A tyrosine on a strand near the start of the chain is the landmark of this site, where strands meet helices that mix hydrophobic and charged side chains. The target is a bacterial mRNA interferase toxin of the RelE/StbE family, from a type II toxin-antitoxin system, and the binder is a nanobody.

Target sequence: MFQLYTTPTFERKLKTFLKRHPELKEEVKKKLNFLITNPFSSQLRVHKLSGKLRNEWALWLTYEYRILFLIESNKIFLTNIGSHDEIY

Starting nanobody: EVQLVESGGGLVQPGGSLTLSCAASGFTFSRSSMAWYRQAPGKKRELVAFIMSHGLKLYMDSVKGRFTISRDNAKNSVYLQMNSLRAEDTAVYYCAAWGPGSPNRSWGQGTLVTVSS

Here is the predicted structure of the unmutated complex.
């Protein structure tokens, strides 16, 4: 089981995201629960990022939206949420 | 200085209920995420429930539907309602915080929950 961390920036972005996409609240909860259980579950479709985000991973929230995170040992740091264009 | 004080633990029979409380001070509680962790003897500390500053909640699979995390920003407190308790829920439960003004994860001394007939 992983330890979960957030940042003020991530929490603000998540609040704004859920205000704009209230229909995705349950999907966000579902994916974050999978993440803390097994971050590399096939249900998350996790892939490692490159370039300036090369130490980060992305999970699929939906076809358009992603959640970004870092993993160090047993710690997961949630860093960003948004569309492909907003994140990359 | 961040302070977290857990309370509400005790001895309870299987199927019983308990409410854990955590009083927080020394940081901006309303902008912080809060969590409950637990540690059974001989095991590593594990996440039980997580609540973000705006109220989004996460649970480990084995407690979903039985445990409810909640927060009261006016009282700087986080709670864990534990229902349908099982022997495997026996552990020391710890409150944890992250957020502005709280750069490190802090733990209290914990509160012991024992589920035994």
């Amino acid at each position: 089981m992983f330890q979960l961390y957030t940042t003020p920036t991530f929490e603000r972005k998540l609040k704004t995201f859920l205000k704009r996409h209230p229909e995705l609240k349950e999907e966000v909860k579902k994916k974050l629960n999978f993440l803390i259980t097994n971050p590399f579950s096939s249900q998350l479709r996790v892939h490692k990022l490159s370039g300036k985000l090369r130490n980060e991973w992305a999970l699929w929230l939906t076809y358009e939206y992603r959640i970004l995170f870092l993993i160090e040992s047993n710690k997961i740091f949630l860093t960003n949420i948004g569309s492909h264009d907003e994140i990359y | 200085e961040v302070q977290l004080v857990e309370s509400g633990g005790g001895l309870v029979q299987p199927g019983g209920s308990l409410t854990l409380s955590c009083a927080a001070s020394g940081f901006t509680f309303s902008r912080s995420s809060m969590a409950w962790y637990r540690q059974a003897p001989g095991k590593k500390r594990e996440l039980v429930a997580f609540i973000m500053s705006h109220g989004l909640k996460l649970y480990m699979d084995s407690v979903k539907g039985r445990f409810t995390i909640s927060r009261d920003n006016a009282k700087n407190s986080v709670y864990l309602q534990m229902n349908s308790l099982r022997a495997e829920d026996t552990a020391v439960y710890y409150c944890a915080a992250w957020g502005p003004g709280s750069p490190n994860r802090s733990w209290g001394q914990g509160t012991l929950v024992t589920v035994s007939s």

Nothing here comes from a binding experiment; every structure and outcome is predicted. Numbering runs sequentially along each chain, without an antibody scheme. Each round mutates the reference, the best nanobody so far.

What happens with L56→V and L58→R in CDR2, where L56 touches target K25 and K29, and L58 touches target K29 and L32? Predicted affinity is lower, and the nanobody cannot be placed reliably. Valine may fall short of the helix, and arginine may be repelled by K29.

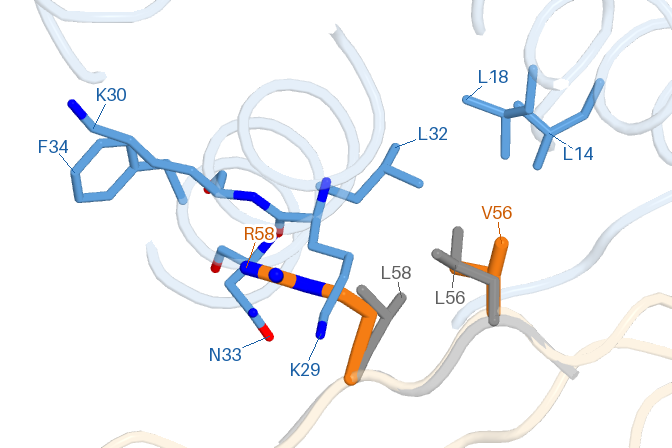
L56→V and L58→R are overlaid on the reference pose, with old side chains gray, new ones orange and target residues, including K29 and L32, blue. These views use one predicted model apiece and draw its polar contacts as dashes; the description keeps to bonds found in a majority of the models.

How do S33→D and L56→W fare, when S33 in CDR1 hydrogen-bonds to target T6 and E11, and L56 rests against the helix lysines? Predicted binding is reduced, with no dependable pose. Aspartate may repel E11, and tryptophan may crowd the helix.

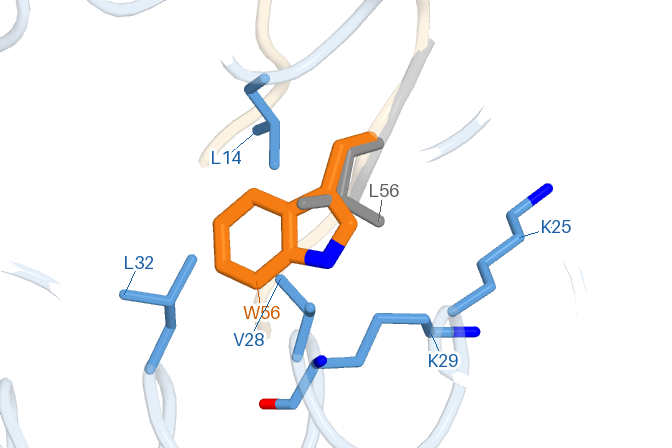
L56→W is overlaid on the reference pose near target K25 and K29.

What if S33→R replaces that hydrogen-bonding serine while R105→S shortens a CDR3 residue lying against target Y5? The predicted effect is negative. The binding geometry is uncertain, but arginine could be too large for the serine's place.

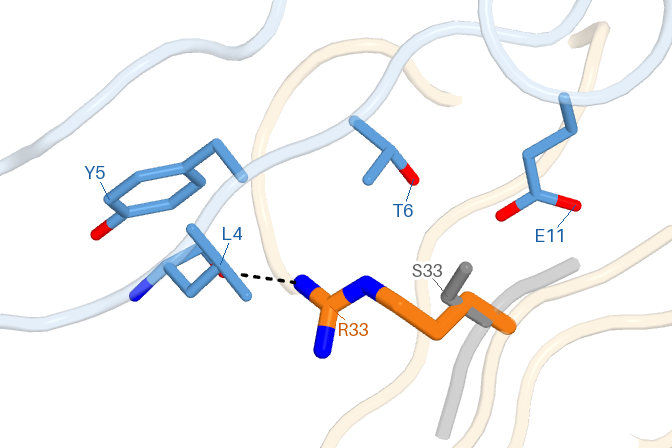
S33→R is shown with target T6 and E11.

What follows from S53→D and L58→I, given that S53 hydrogen-bonds to target E11 through backbone and side chain, and L58 meets target K29 and L32? The pair is expected to reduce affinity. No trustworthy pose emerges to tell whether the added charge or the altered branching is responsible.

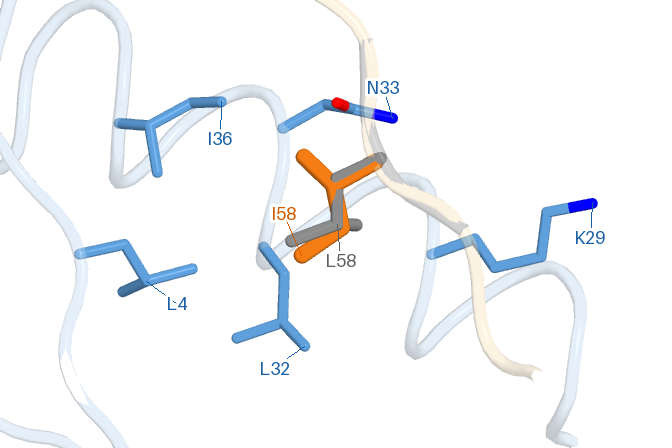
L58→I is overlaid on the reference pose beside target K29 and L32.

What does L58→W do alone at that contact with target K29 and L32? Predicted affinity is lower, and the placement is unresolved. The broad indole ring probably fits poorly where leucine sits.

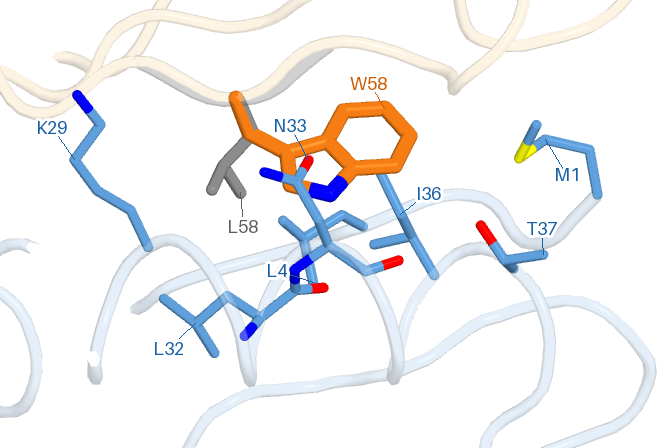
L58→W is overlaid on the reference pose among target K29, L32 and I36.

And M52→S with R105→V, where the methionine touches target E11 and L14 and the arginine touches target Y5? The modelled interface deteriorates, leaving no clear binding arrangement. Both side chains shrink, so lost packing is a plausible cause.

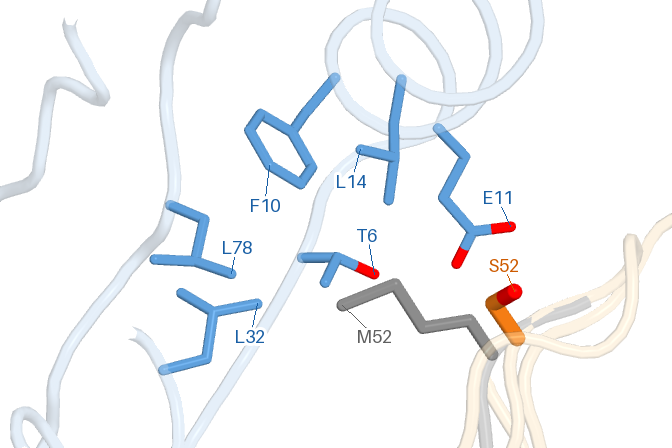
M52→S appears with target T6, F10, E11 and L14.

How does the nanobody respond to S33→V and W98→Y, which change the partner of target T6 and E11 and a CDR3 ring against target Y5? Predicted binding is reduced, so the starting design remains the reference. The new contacts are uncertain; valine lacks serine's hydroxyl, though the smaller ring may also matter.

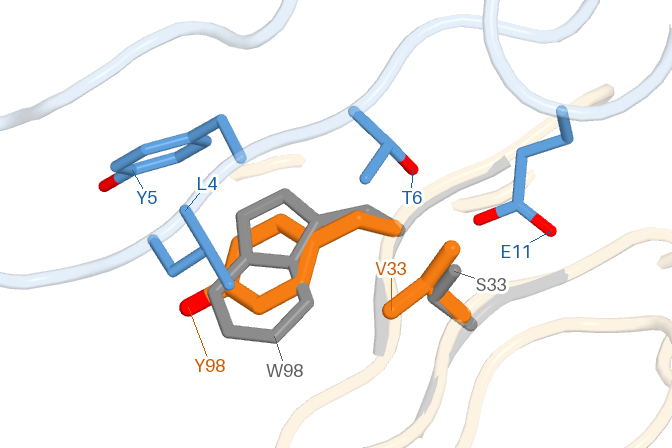
W98→Y and S33→V are overlaid on the reference pose with target Y5, T6 and E11.

What comes of H54→V and Y59→M, when H54 contacts target L14 and K15, and the backbone of Y59 hydrogen-bonds to target N33? Predicted affinity is higher, and both mutations enter the reference. V54 rests against K15, M59 only grazes N33, and binder M60 gains contact with target I36. Valine may suit the nonpolar stem of K15, but neither mutation can be credited alone.

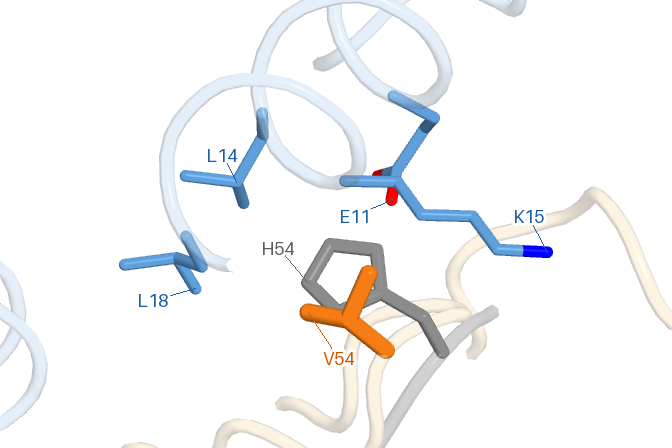
H54→V is shown beside target L14 and K15.

What about M52→L, now that the methionine only brushes target T6, E11, L14, L32 and L78? The predicted effect is negative, and no convincing pose is found. Such light contacts do not explain this, although a flexible, unbranched chain may fit where leucine cannot.

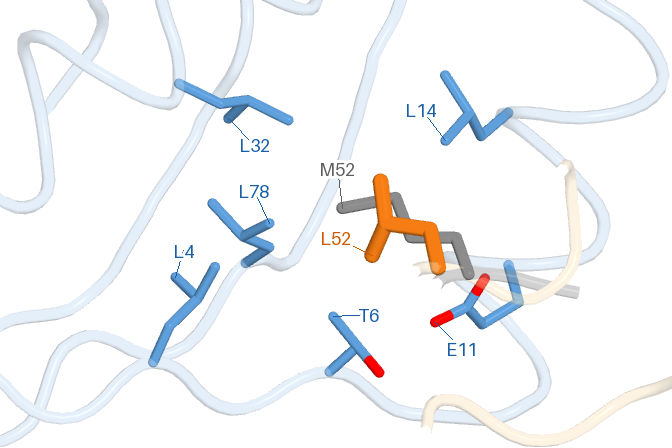
M52→L appears among target T6, L14, L32 and L78.

Where do S53→E and W98→R lead, with the serine hydrogen-bonded to target E11 and the tryptophan now just skimming target T6? The modelled interface improves greatly, and this becomes the reference. R98 lies against target Y5 and hydrogen-bonds to the backbone of T6, while binder L56 reaches target L14. E53 keeps the backbone bond to E11 but brings like charges together, so R98 seems the likelier contributor, though it is not tested alone.

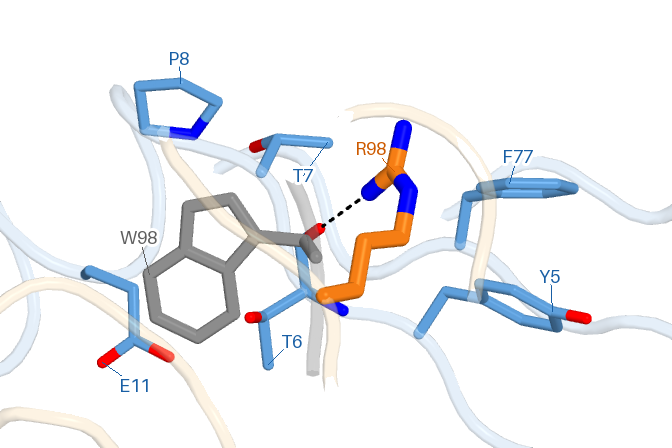
W98→R is shown with target Y5, T6 and F77.

What if R98→L and R105→V replace the arginines that flank target Y5 and hydrogen-bond to the backbones of target T6 and L4, respectively? Predicted affinity is far lower. L98 still touches Y5 but makes no hydrogen bond, and V105 has no stable partner. Binder S33 gains a bond to target E11, but binder M52 and L56 lose target T6 and L14, respectively. A looser hold on the strand is the likely cost.

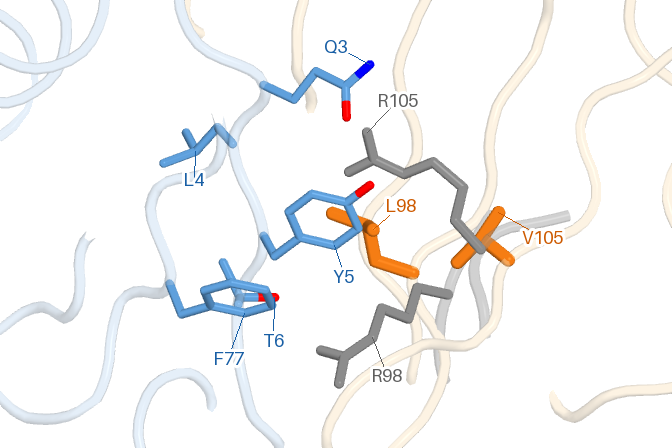
R98→L and R105→V are shown along target L4, Y5 and T6.

How about E53→R and R98→Q, reversing the charge beside target E11 and changing the partner of target Y5 and T6? Predicted binding is essentially unchanged, and the reference stays. R53 forms a salt bridge with E11, and Q98 preserves the Y5 contact and the bond to the T6 backbone. Binder M52 and V54 also engage E11, while V54 leaves target L14. Hydrogen bonding may matter more than charge at position 98, unless the mutations offset each other.

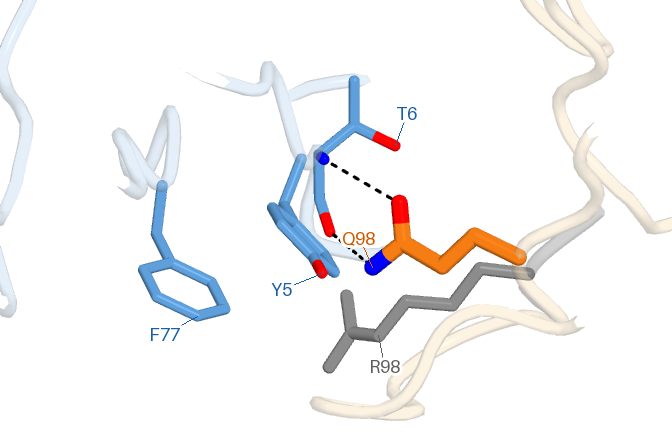
R98→Q appears with target Y5, T6 and F77.

What results from E53→N, beside target E11, together with L56→Q, where leucine spans target L14, L18, K25 and K29? The pair is expected to reduce affinity sharply, and the pose becomes uncertain. Since position 53 appears to accept either charge, suspicion falls on placing a polar amide in the leucine's hydrophobic patch.

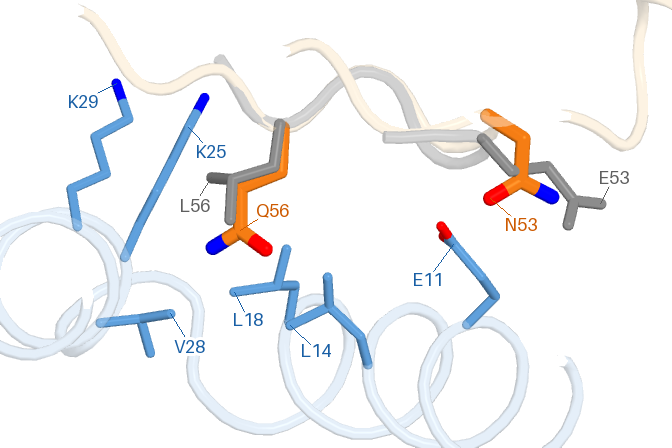
L56→Q and E53→N are overlaid on the reference pose near target E11, L14, L18 and K29.

How do F50→Q and M59→T play out, when F50 covers target L4 and T6 and M59 scarcely meets target N33? The predicted effect is strongly negative, with no reliable placement. Losing the aromatic cover over the strand is the more plausible cause.

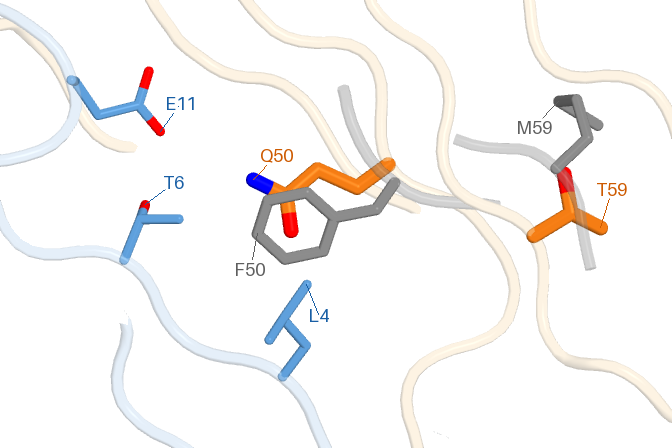
F50→Q and M59→T are shown with target L4, T6 and E11.

What does R105→L do alone, replacing an arginine that touches target Y5 and hydrogen-bonds to the backbone of target L4? Predicted binding is improved, and the mutation joins the reference. L105 nestles against target Q3 and Y5, and its own backbone hydrogen-bonds to Y5. Binder S33 regains bonds to target T6 and E11, and binder R98 reaches target F77. Leucine probably seats CDR3 more snugly along the strand.

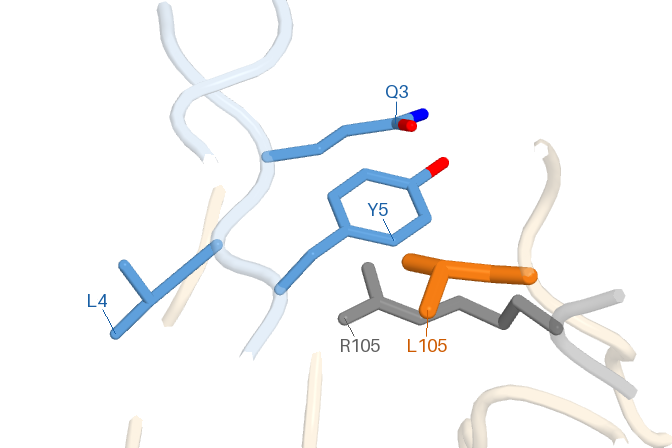
R105→L is shown beside target Q3, L4 and Y5.

And L58→Y with P103→G, where the leucine meets target K29 and L32 and the proline's backbone hydrogen-bonds to target K75? Predicted affinity is much lower, and the geometry is unresolved. Tyrosine may crowd the helix, as suspected for tryptophan, while glycine may loosen CDR3.

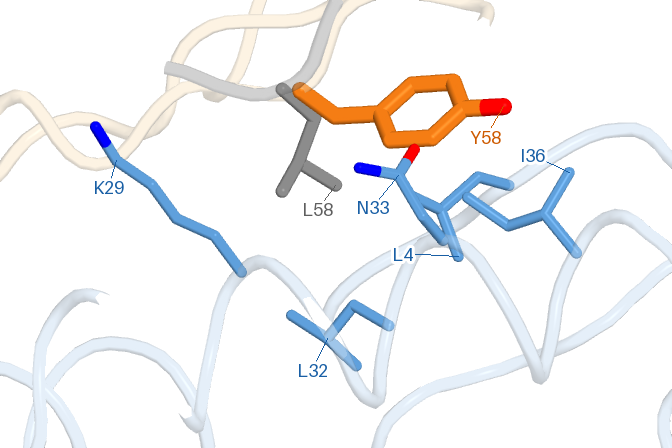
L58→Y is overlaid on the reference pose near target K29, L32 and N33.

What is the effect of N104→D, at an asparagine hydrogen-bonded to target K75? Predicted binding is about the same, so the reference keeps N104. Aspartate makes a salt bridge with K75, whose benefit may be cancelled by the cost of shedding water.

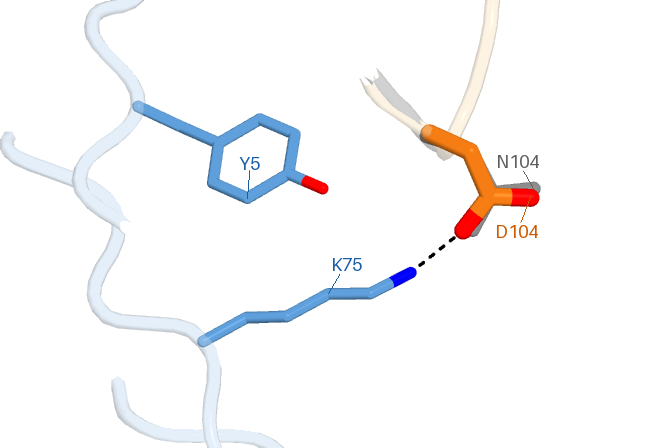
N104→D appears with target Y5 and K75.

What happens with S33→T and L105→T, when the serine bonds to target T6 and E11 and the leucine lies against target Q3 and Y5? The modelled interface deteriorates markedly. T33 makes only glancing contact with T6 and E11, as does T105 with Y5. Binder Y37 loses its bond to the target L4 backbone, and binder L47 and F50 lose target I36 and T6, respectively. Added bulk at 33, reduced packing at 105, or both may shift the whole nanobody.

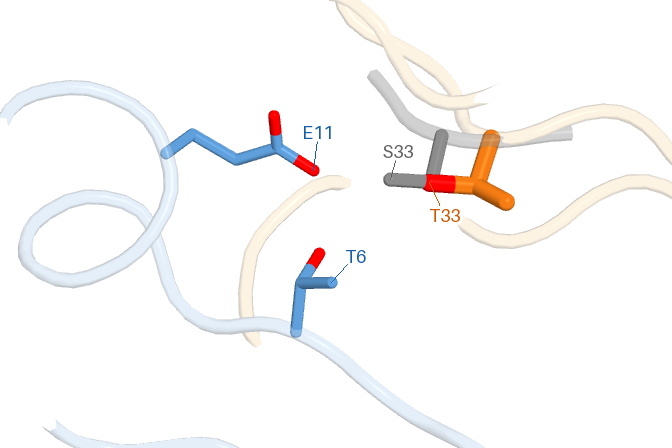
S33→T is shown with target T6 and E11.

The best design overall carries S53→E, H54→V, Y59→M, W98→R and R105→L. Its predicted affinity is far higher than that of the start, and its interface is modelled with confidence.

Final nanobody: EVQLVESGGGLVQPGGSLTLSCAASGFTFSRSSMAWYRQAPGKKRELVAFIMEVGLKLMMDSVKGRFTISRDNAKNSVYLQMNSLRAEDTAVYYCAARGPGSPNLSWGQGTLVTVSS

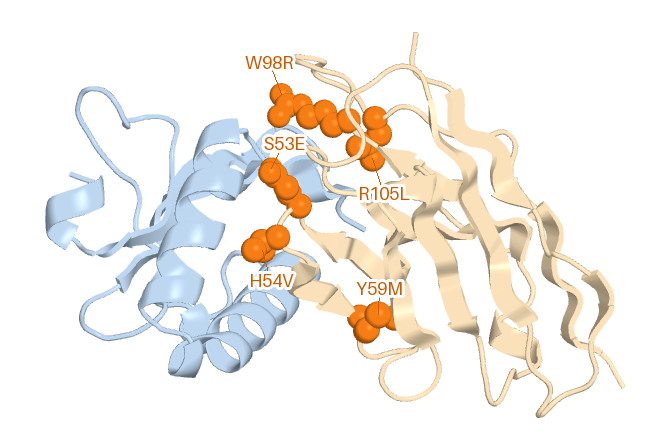
The final complex shows the target in pale blue and the binder in pale orange, with side chains that differ from the start as orange spheres.

What, then, does this target want from a binder? Along the strand bearing target Y5, the predictions favor packing combined with backbone hydrogen bonds: leucine at binder position 105, a long hydrogen-bond donor such as arginine or glutamine at 98, phenylalanine at 50 and a small serine at 33, supported by framework Y37. Toward the helices, they favor methionine at 52 and leucines at 56 and 58, with valine at 54 and methionine at 59 supported only as a pair. Added salt bridges to target E11 or K75 bring no clear predicted gain.

The predictions argue directly against leucine at 52 and tryptophan at 58. With less certainty, because the mutations come in pairs, they also discourage larger or charged residues at 33, glutamine at 50, replacing the leucines at 56 and 58, and short side chains at 52 or 105.